# Side-chain requirements for a minibinder against a lichenan-specific enzyme IIB

A cysteine at the start of a glycine-rich loop marks the binding site on the target, the lichenan-specific enzyme IIB component of a bacterial phosphotransferase system. In this protein family, that cysteine carries a phosphoryl group on its way to an incoming sugar. Nothing here has been measured: the structures and all changes in binding are model predictions.

The target sequence is: MKILLVCAGGMSTSLVMKKIRAAFGEDEADWSVNADSVENLEQIIDDYDVVLLGPQIGYKKNQLLEMAKEKNKPLDVINSMDYGMGNGINILKQIKKMINK

The starting design, an 82-residue minibinder, is: GEEEGGFSEEFIREAFLDTREAIRMLFRRRESPEESAEKSREYIEGDYRLDRENAAESLKPLVERLYRELLELLERLYRRAQ

This is the structural model for those sequences.
Amino acid sequence: MKILLVCAGGMSTSLVMKKIRAAFGEDEADWSVNADSVENLEQIIDDYDVVLLGPQIGYKKNQLLEMAKEKNKPLDVINSMDYGMGNGINILKQIKKMINK
Amino acid sequence: GEEEGGFSEEFIREAFLDTREAIRMLFRRRESPEESAEKSREYIEGDYRLDRENAAESLKPLVERLYRELLELLERLYRRAQ
Repeated sequence: MKILLVCAGGMSTSLVMKKIRAAFGEDEADWSVNADSVENLEQIIDDYDVVLLGPQIGYKKNQLLEMAKEKNKPLDVINSMDYGMGNGINILKQIKKMINK
Repeated sequence: GEEEGGFSEEFIREAFLDTREAIRMLFRRRESPEESAEKSREYIEGDYRLDRENAAESLKPLVERLYRELLELLERLYRRAQ
């Protein structure tokens, strides 16, 4: 599973990414988390299995959802409190719900 | 819910740094300074609204200061782009 975290600038030093990776267990041994700018999303979305928007850009969800659906890529906004508190376990649960349709 | 379980200072500062980089990128890549400024303002307001809603009261002065710093950066970059 290749997870893409999307934010305004796409900084790879996101504390949330570290918290998500730390929540990985044996079932996620081959999973990855990467970050990029929302400005690049359409160009790179095909390289990923699931897309999460940072809550600061949550207002862009409706704009991006149609493109993501056309490409069969689940896309949603990270729960804002889990993001801001670095609750990687809860964010991983959200990711698993998004991919287990 | 500001008293307990609110956004940490570390995550507020991380969001600021990310938005600062986004603004700089928009002014390097956009055809129109007006479009770059409009999108930059949306990013700044997105941070501000989220941080105001979720930061502990003790962190509100930081939130206000970072908001002002981003607006000042936007003004400077817009003026340079003329």

The binder's first helix lies along the target loop from C7 to M11, while its second helix faces the target's E39 and P55 to K60. Each mutant is made from the incumbent, the best design so far, and compared with it. Residues belong to the binder unless assigned to the target.

(1) The mutant F7L, M25F, Y43Q, R49N ranks far worse than the starting design. The model cannot place it reliably, so only the original contacts are informative. Y43, in the second helix, lies against target A8, V38, I57 and K60 and hydrogen-bonds to target E39. Glutamine keeps a polar tip but lacks the ring's broad surface, a plausible loss, though F7 and M25 also contact the target.

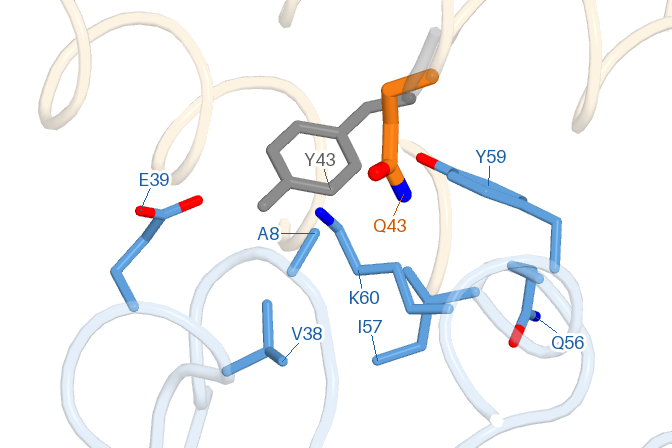
Y43Q overlaid on the earlier pose near target A8, V38, E39 and I57, with the old side chain gray, the new one orange and target residues blue. These views use one predicted model apiece and draw its polar contacts as dashes; only those that persist from model to model count as bonds in the text.

(2) Combining F7L, L17R, D18E and L50F is strongly disfavored by the calculation, and the binding mode becomes uncertain. D18, in the first helix, hydrogen-bonds to the target backbone from A8 to M11. Phosphate-binding loops point their amide groups inward, which suits a carboxylate. Glutamate keeps the charge but may reach too far, although the accompanying mutations could also be responsible.

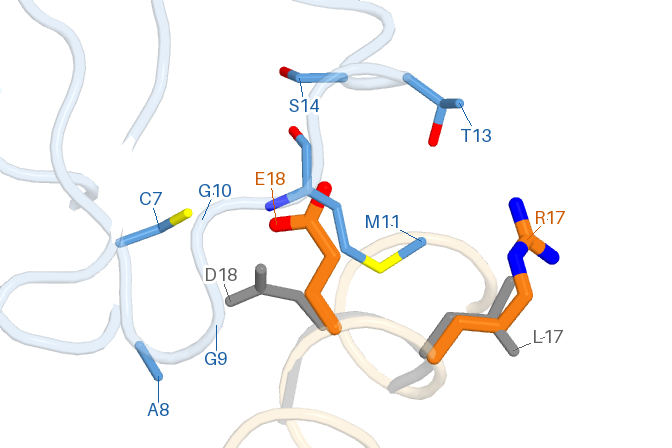
D18E and L17R overlaid on the earlier pose beside target C7 to M11.

(3) With G5M, D18R, L26R and E42F, the design is predicted to bind far worse and has no dependable pose. G5, L26 and E42 only graze the target, which makes D18R the likeliest cause. It offers a long, positive hydrogen-bond donor to a loop apparently arranged for an anion.

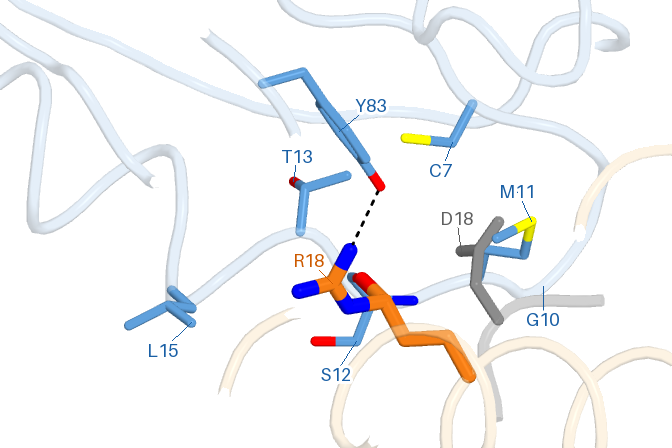
D18R with target C7, G10, M11 and S12.

(4) The mutant G6Y, F11L, A15D, E21R ranks better and becomes the incumbent. In the first helix, A15 only brushed target Q56, whereas D15 hydrogen-bonds to target Q56 and Y83, both able to donate to a carboxylate. R21 rests on target M11, where E21 had no lasting contact. The smaller L11 gives up target L15 and V16 and lies against target Y83 and G84. F7 also shifts toward target Y83, and Y6 hardly engages. The new polar bonds are an attractive explanation, but no mutation is isolated.

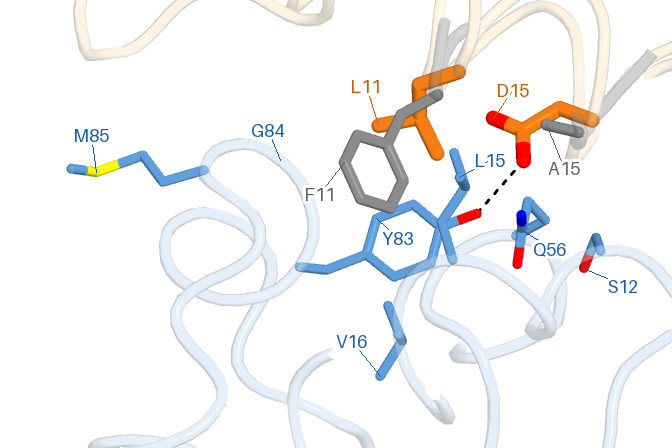
F11L and A15D among target L15, Q56, Y83 and G84.

(5) The pair E10L, M25H is predicted to bind far worse, with no trustworthy placement. E10, early in the first helix, lies against target L15, and M25 skims target G9 and S37. Leucine would seem a reasonable partner for another leucine, so these contacts do not explain the result.

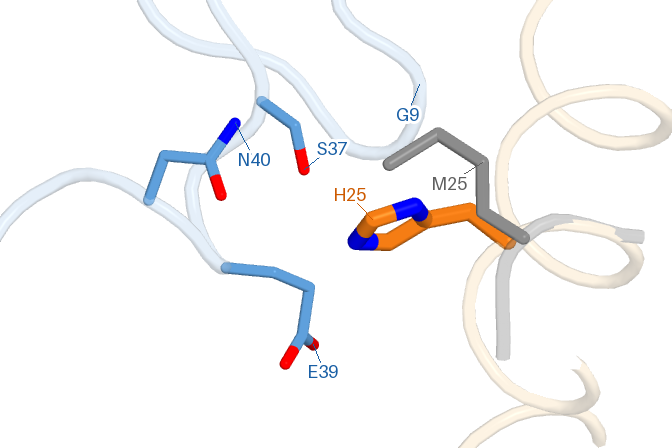
M25H overlaid on the earlier pose near target G9, S37 and E39.

(6) The calculation strongly disfavors E10T with M25Y, again leaving the pose unresolved. Every ring tried at position 25 has accompanied a large decline, so flexible methionine may fit better beside target G9. Losing E10 could matter just as much, and threonine is a poorer helix former.

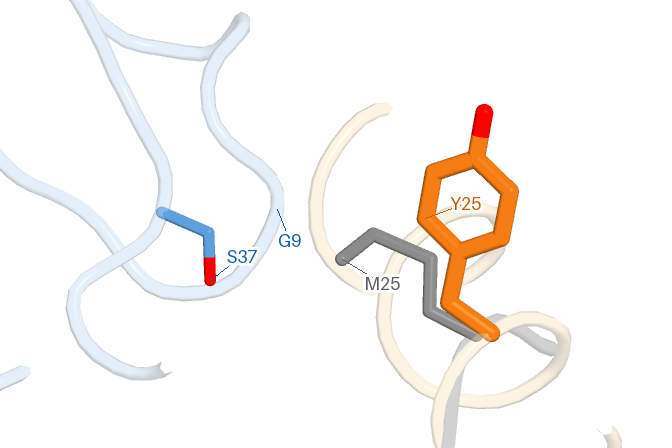
M25Y overlaid on the earlier pose beside target G9 and S37.

(7) E14M together with R29L ranks far worse and cannot be positioned with confidence. In the incumbent, E14 hydrogen-bonds to target S14 and touches target S12 and L15, while R29, in the loop between the helices, forms a salt bridge with target E39. Neither nonpolar replacement can reproduce the polar interaction, and either loss may contribute.

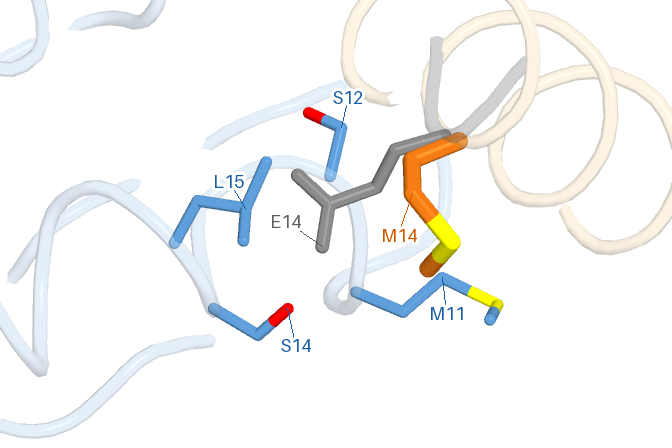
E14M overlaid on the earlier pose near target S12, S14 and L15.

(8) For L11F with D18N, predicted binding is far worse and the complex is poorly defined. Phenylalanine at position 11 was compatible with the starting pose, so suspicion falls on D18N. Asparagine has nearly the shape of aspartate but no charge. The bonds from D18 to the target backbone, which now extend to S12, probably depend on that charge.

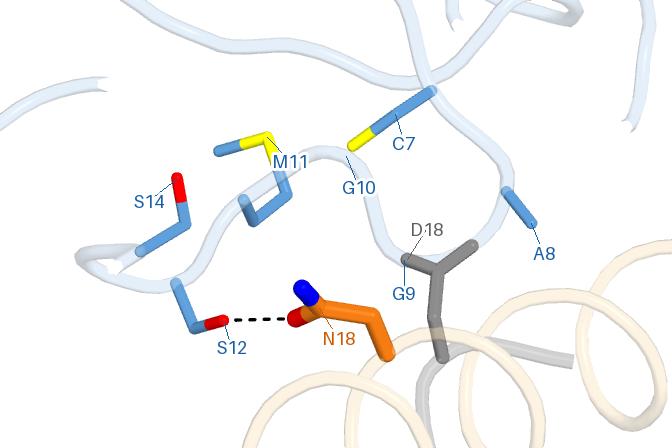
D18N at the target loop from C7 to S12.

(9) The mutant D18Q, A22I is heavily disfavored by the calculation, which finds no reliable arrangement for it. Glutamine is both longer than D18 and neutral. A22, one helical turn along, sits against target A8, where a branched isoleucine could push the helix away from the loop.

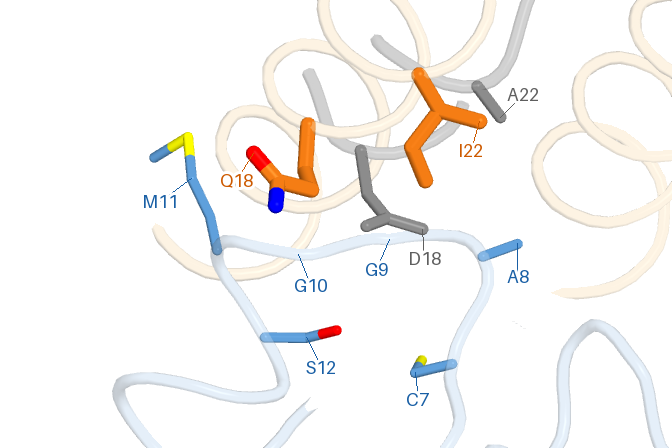
D18Q and A22I beside target A8, G9, G10 and M11.

(10) Introducing L11V, D18Y, L26E and L50Y gives a design that ranks far worse, with an uncertain pose. Tyrosine is probably too bulky for the loop that holds D18, and E26 would put like charges together where L26 rests on target E39. The contacts of L11 with target Y83 and of L50 with target P55 and Q56 are also at risk.

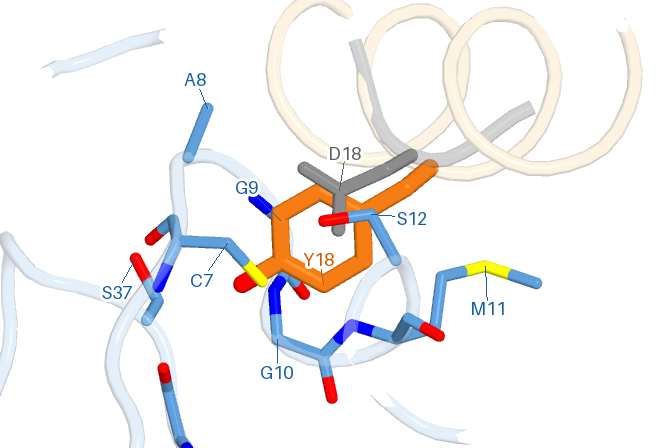
D18Y overlaid on the earlier pose at target C7 to S12.

(11) The pair Y43H, D47T is predicted to bind better and becomes the incumbent. The smaller H43 loses tyrosine's contacts with target V38, I57 and K60, but keeps target A8 and the hydrogen bond to target E39, and adds hydrogen bonds to target Y59. Elsewhere, R29 gains a bond to the backbone of target E39. T47, like D47, only brushes target Q56. The gain may reflect the new bonds or the removal of a charge at position 47.

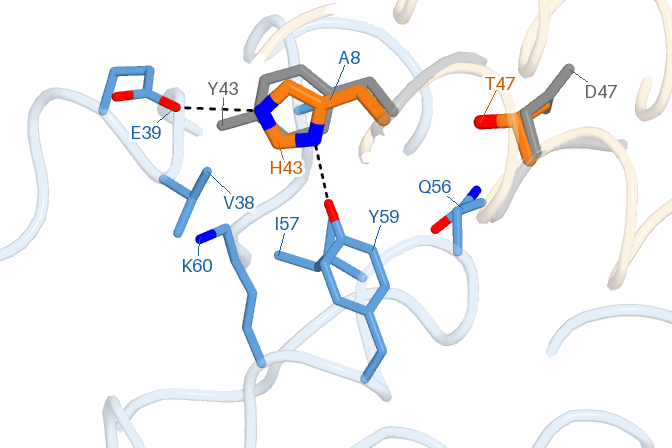
Y43H and D47T near target A8, E39, Q56 and Y59.

(12) With E10M and H43W, the design ranks far worse, although it still adopts a defined pose. W43 contacts target A8, V38 and E39 but makes none of histidine's hydrogen bonds, and M10 has only slight contact with target L15. D18 loses target C7 and its bond to target A8, and R29 loses its backbone bond. The large indole may shift the binder slightly, though E10M cannot be excluded.

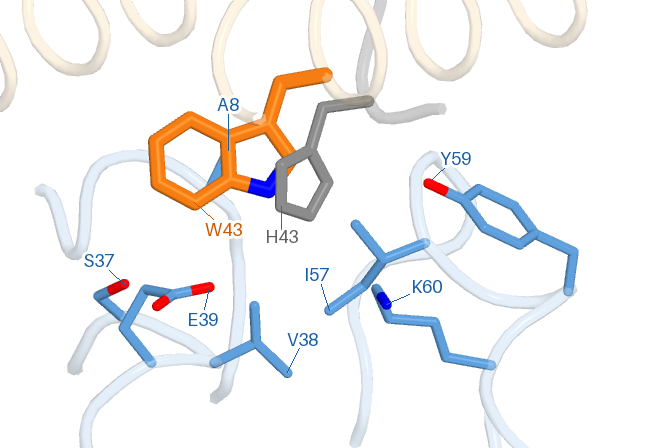
H43W among target A8, V38, E39 and Y59.

(13) The combination E10D, D18E, L26R, R29Y is strongly disfavored, and the calculation settles on no clear pose. D18E again accompanies a large decline, this time with different partners, which suggests that length matters alongside charge. R29Y also removes the arginine that bonds to target E39 and N40, and R26 evidently does not rescue the mutant.

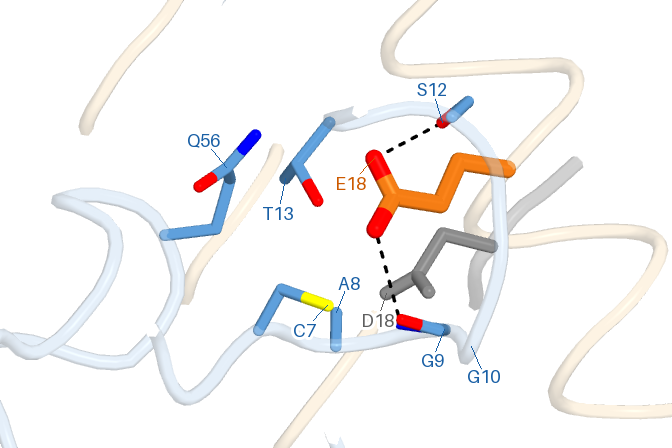
D18E with target C7, A8, G9, G10 and S12.

(14) The mutant L17M, D18V, A22K, R29L is predicted to bind far worse, and its placement is unreliable. A valine side chain cannot accept hydrogen bonds from the target loop, lysine may crowd target A8, and leucine cannot form a salt bridge with target E39. L17 was only marginally in contact with target M11.

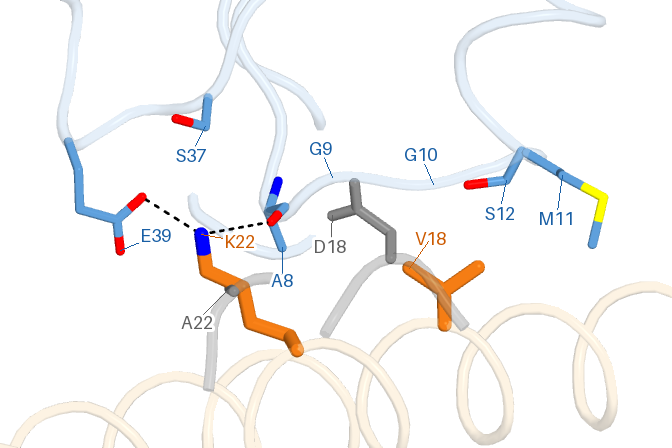
D18V and A22K beside target A8 to S12.

(15) The calculation favors E14H with H43Y, and this mutant becomes the incumbent. H14 keeps the contacts with target S12 and L15, adds target M11, and exchanges the hydrogen bond to target S14 for one to the backbone of target M11. The restored Y43 gives up the bonds to target Y59 but again covers target V38, I57 and K60, while still bonding to target E39. Since both exchanges at position 43 occur in improved mutants, each with a second mutation, neither ring is shown to be superior.

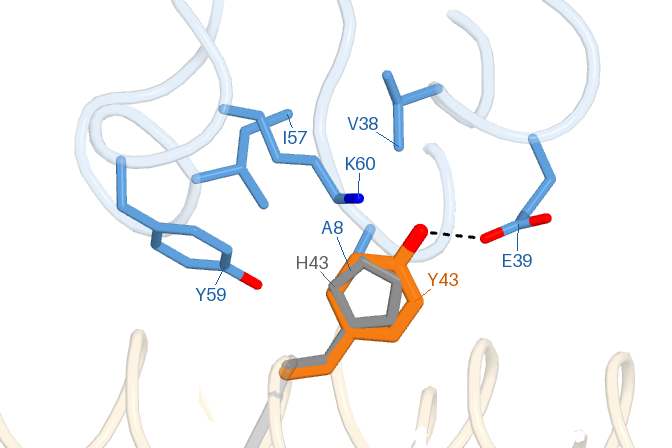
H43Y among target A8, V38, E39, I57 and K60.

(16) L26H, E42Y, R49A and L50D together rank far worse, with no well-defined complex. L50D replaces a hydrophobic contact with target P55 and Q56 by a charge that may be costly to bury, and L26H alters the contact with target E39. E42 makes a backbone hydrogen bond with target Y59, which R49 only grazes. The individual effects cannot be separated.

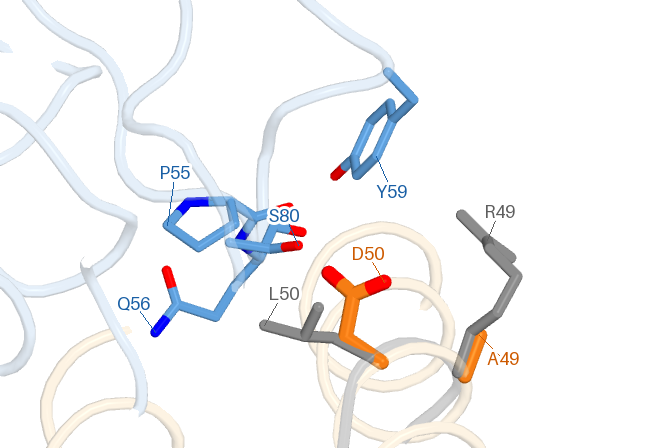
L50D and R49A overlaid on the earlier pose near target P55, Q56 and Y59.

The best design overall is mutant 15, which carries G6Y, F11L, E14H, A15D, E21R and D47T. It ranks far better than the starting design, and its interface is predicted with confidence.

The final sequence is: GEEEGYFSEELIRHDFLDTRRAIRMLFRRRESPEESAEKSREYIEGTYRLDRENAAESLKPLVERLYRELLELLERLYRRAQ

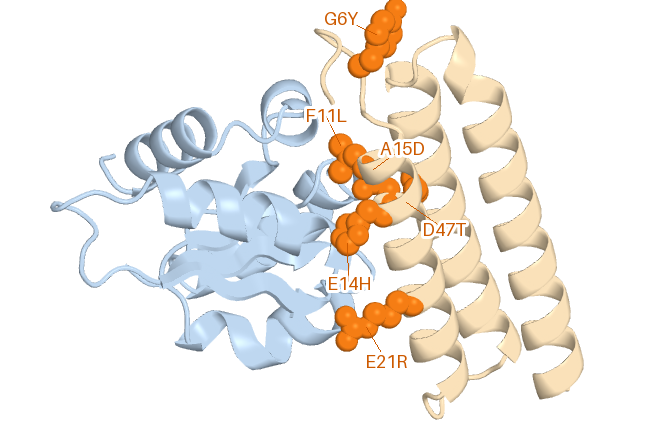
The final complex, with the target pale blue, the binder pale orange and side chains that differ from the start as orange spheres.

The predictions favor, above all, a short carboxylate at position 18, bonded to the target backbone from G9 to S12. Every mutant replacing this aspartate ranks far worse, although none changes it alone. Around it, the favored design has H14 and R21 against target M11, D15 bonded to target S12, Q56 and Y83, and a small A22 against target A8. Nonpolar F7 and L11 cover target Y83 and G84, and L50 covers target P55 and Q56. Target E39 is best served by positive partners at positions 29 and 39 and a hydrogen-bonding ring, tyrosine or histidine, at 43.

The calculations argue most consistently against changing the length or charge of residue 18. On weaker evidence from combined mutations, they also discourage bulk at 22, rings at 25, tryptophan or glutamine at 43, and replacing E10, L26, R29 or L50.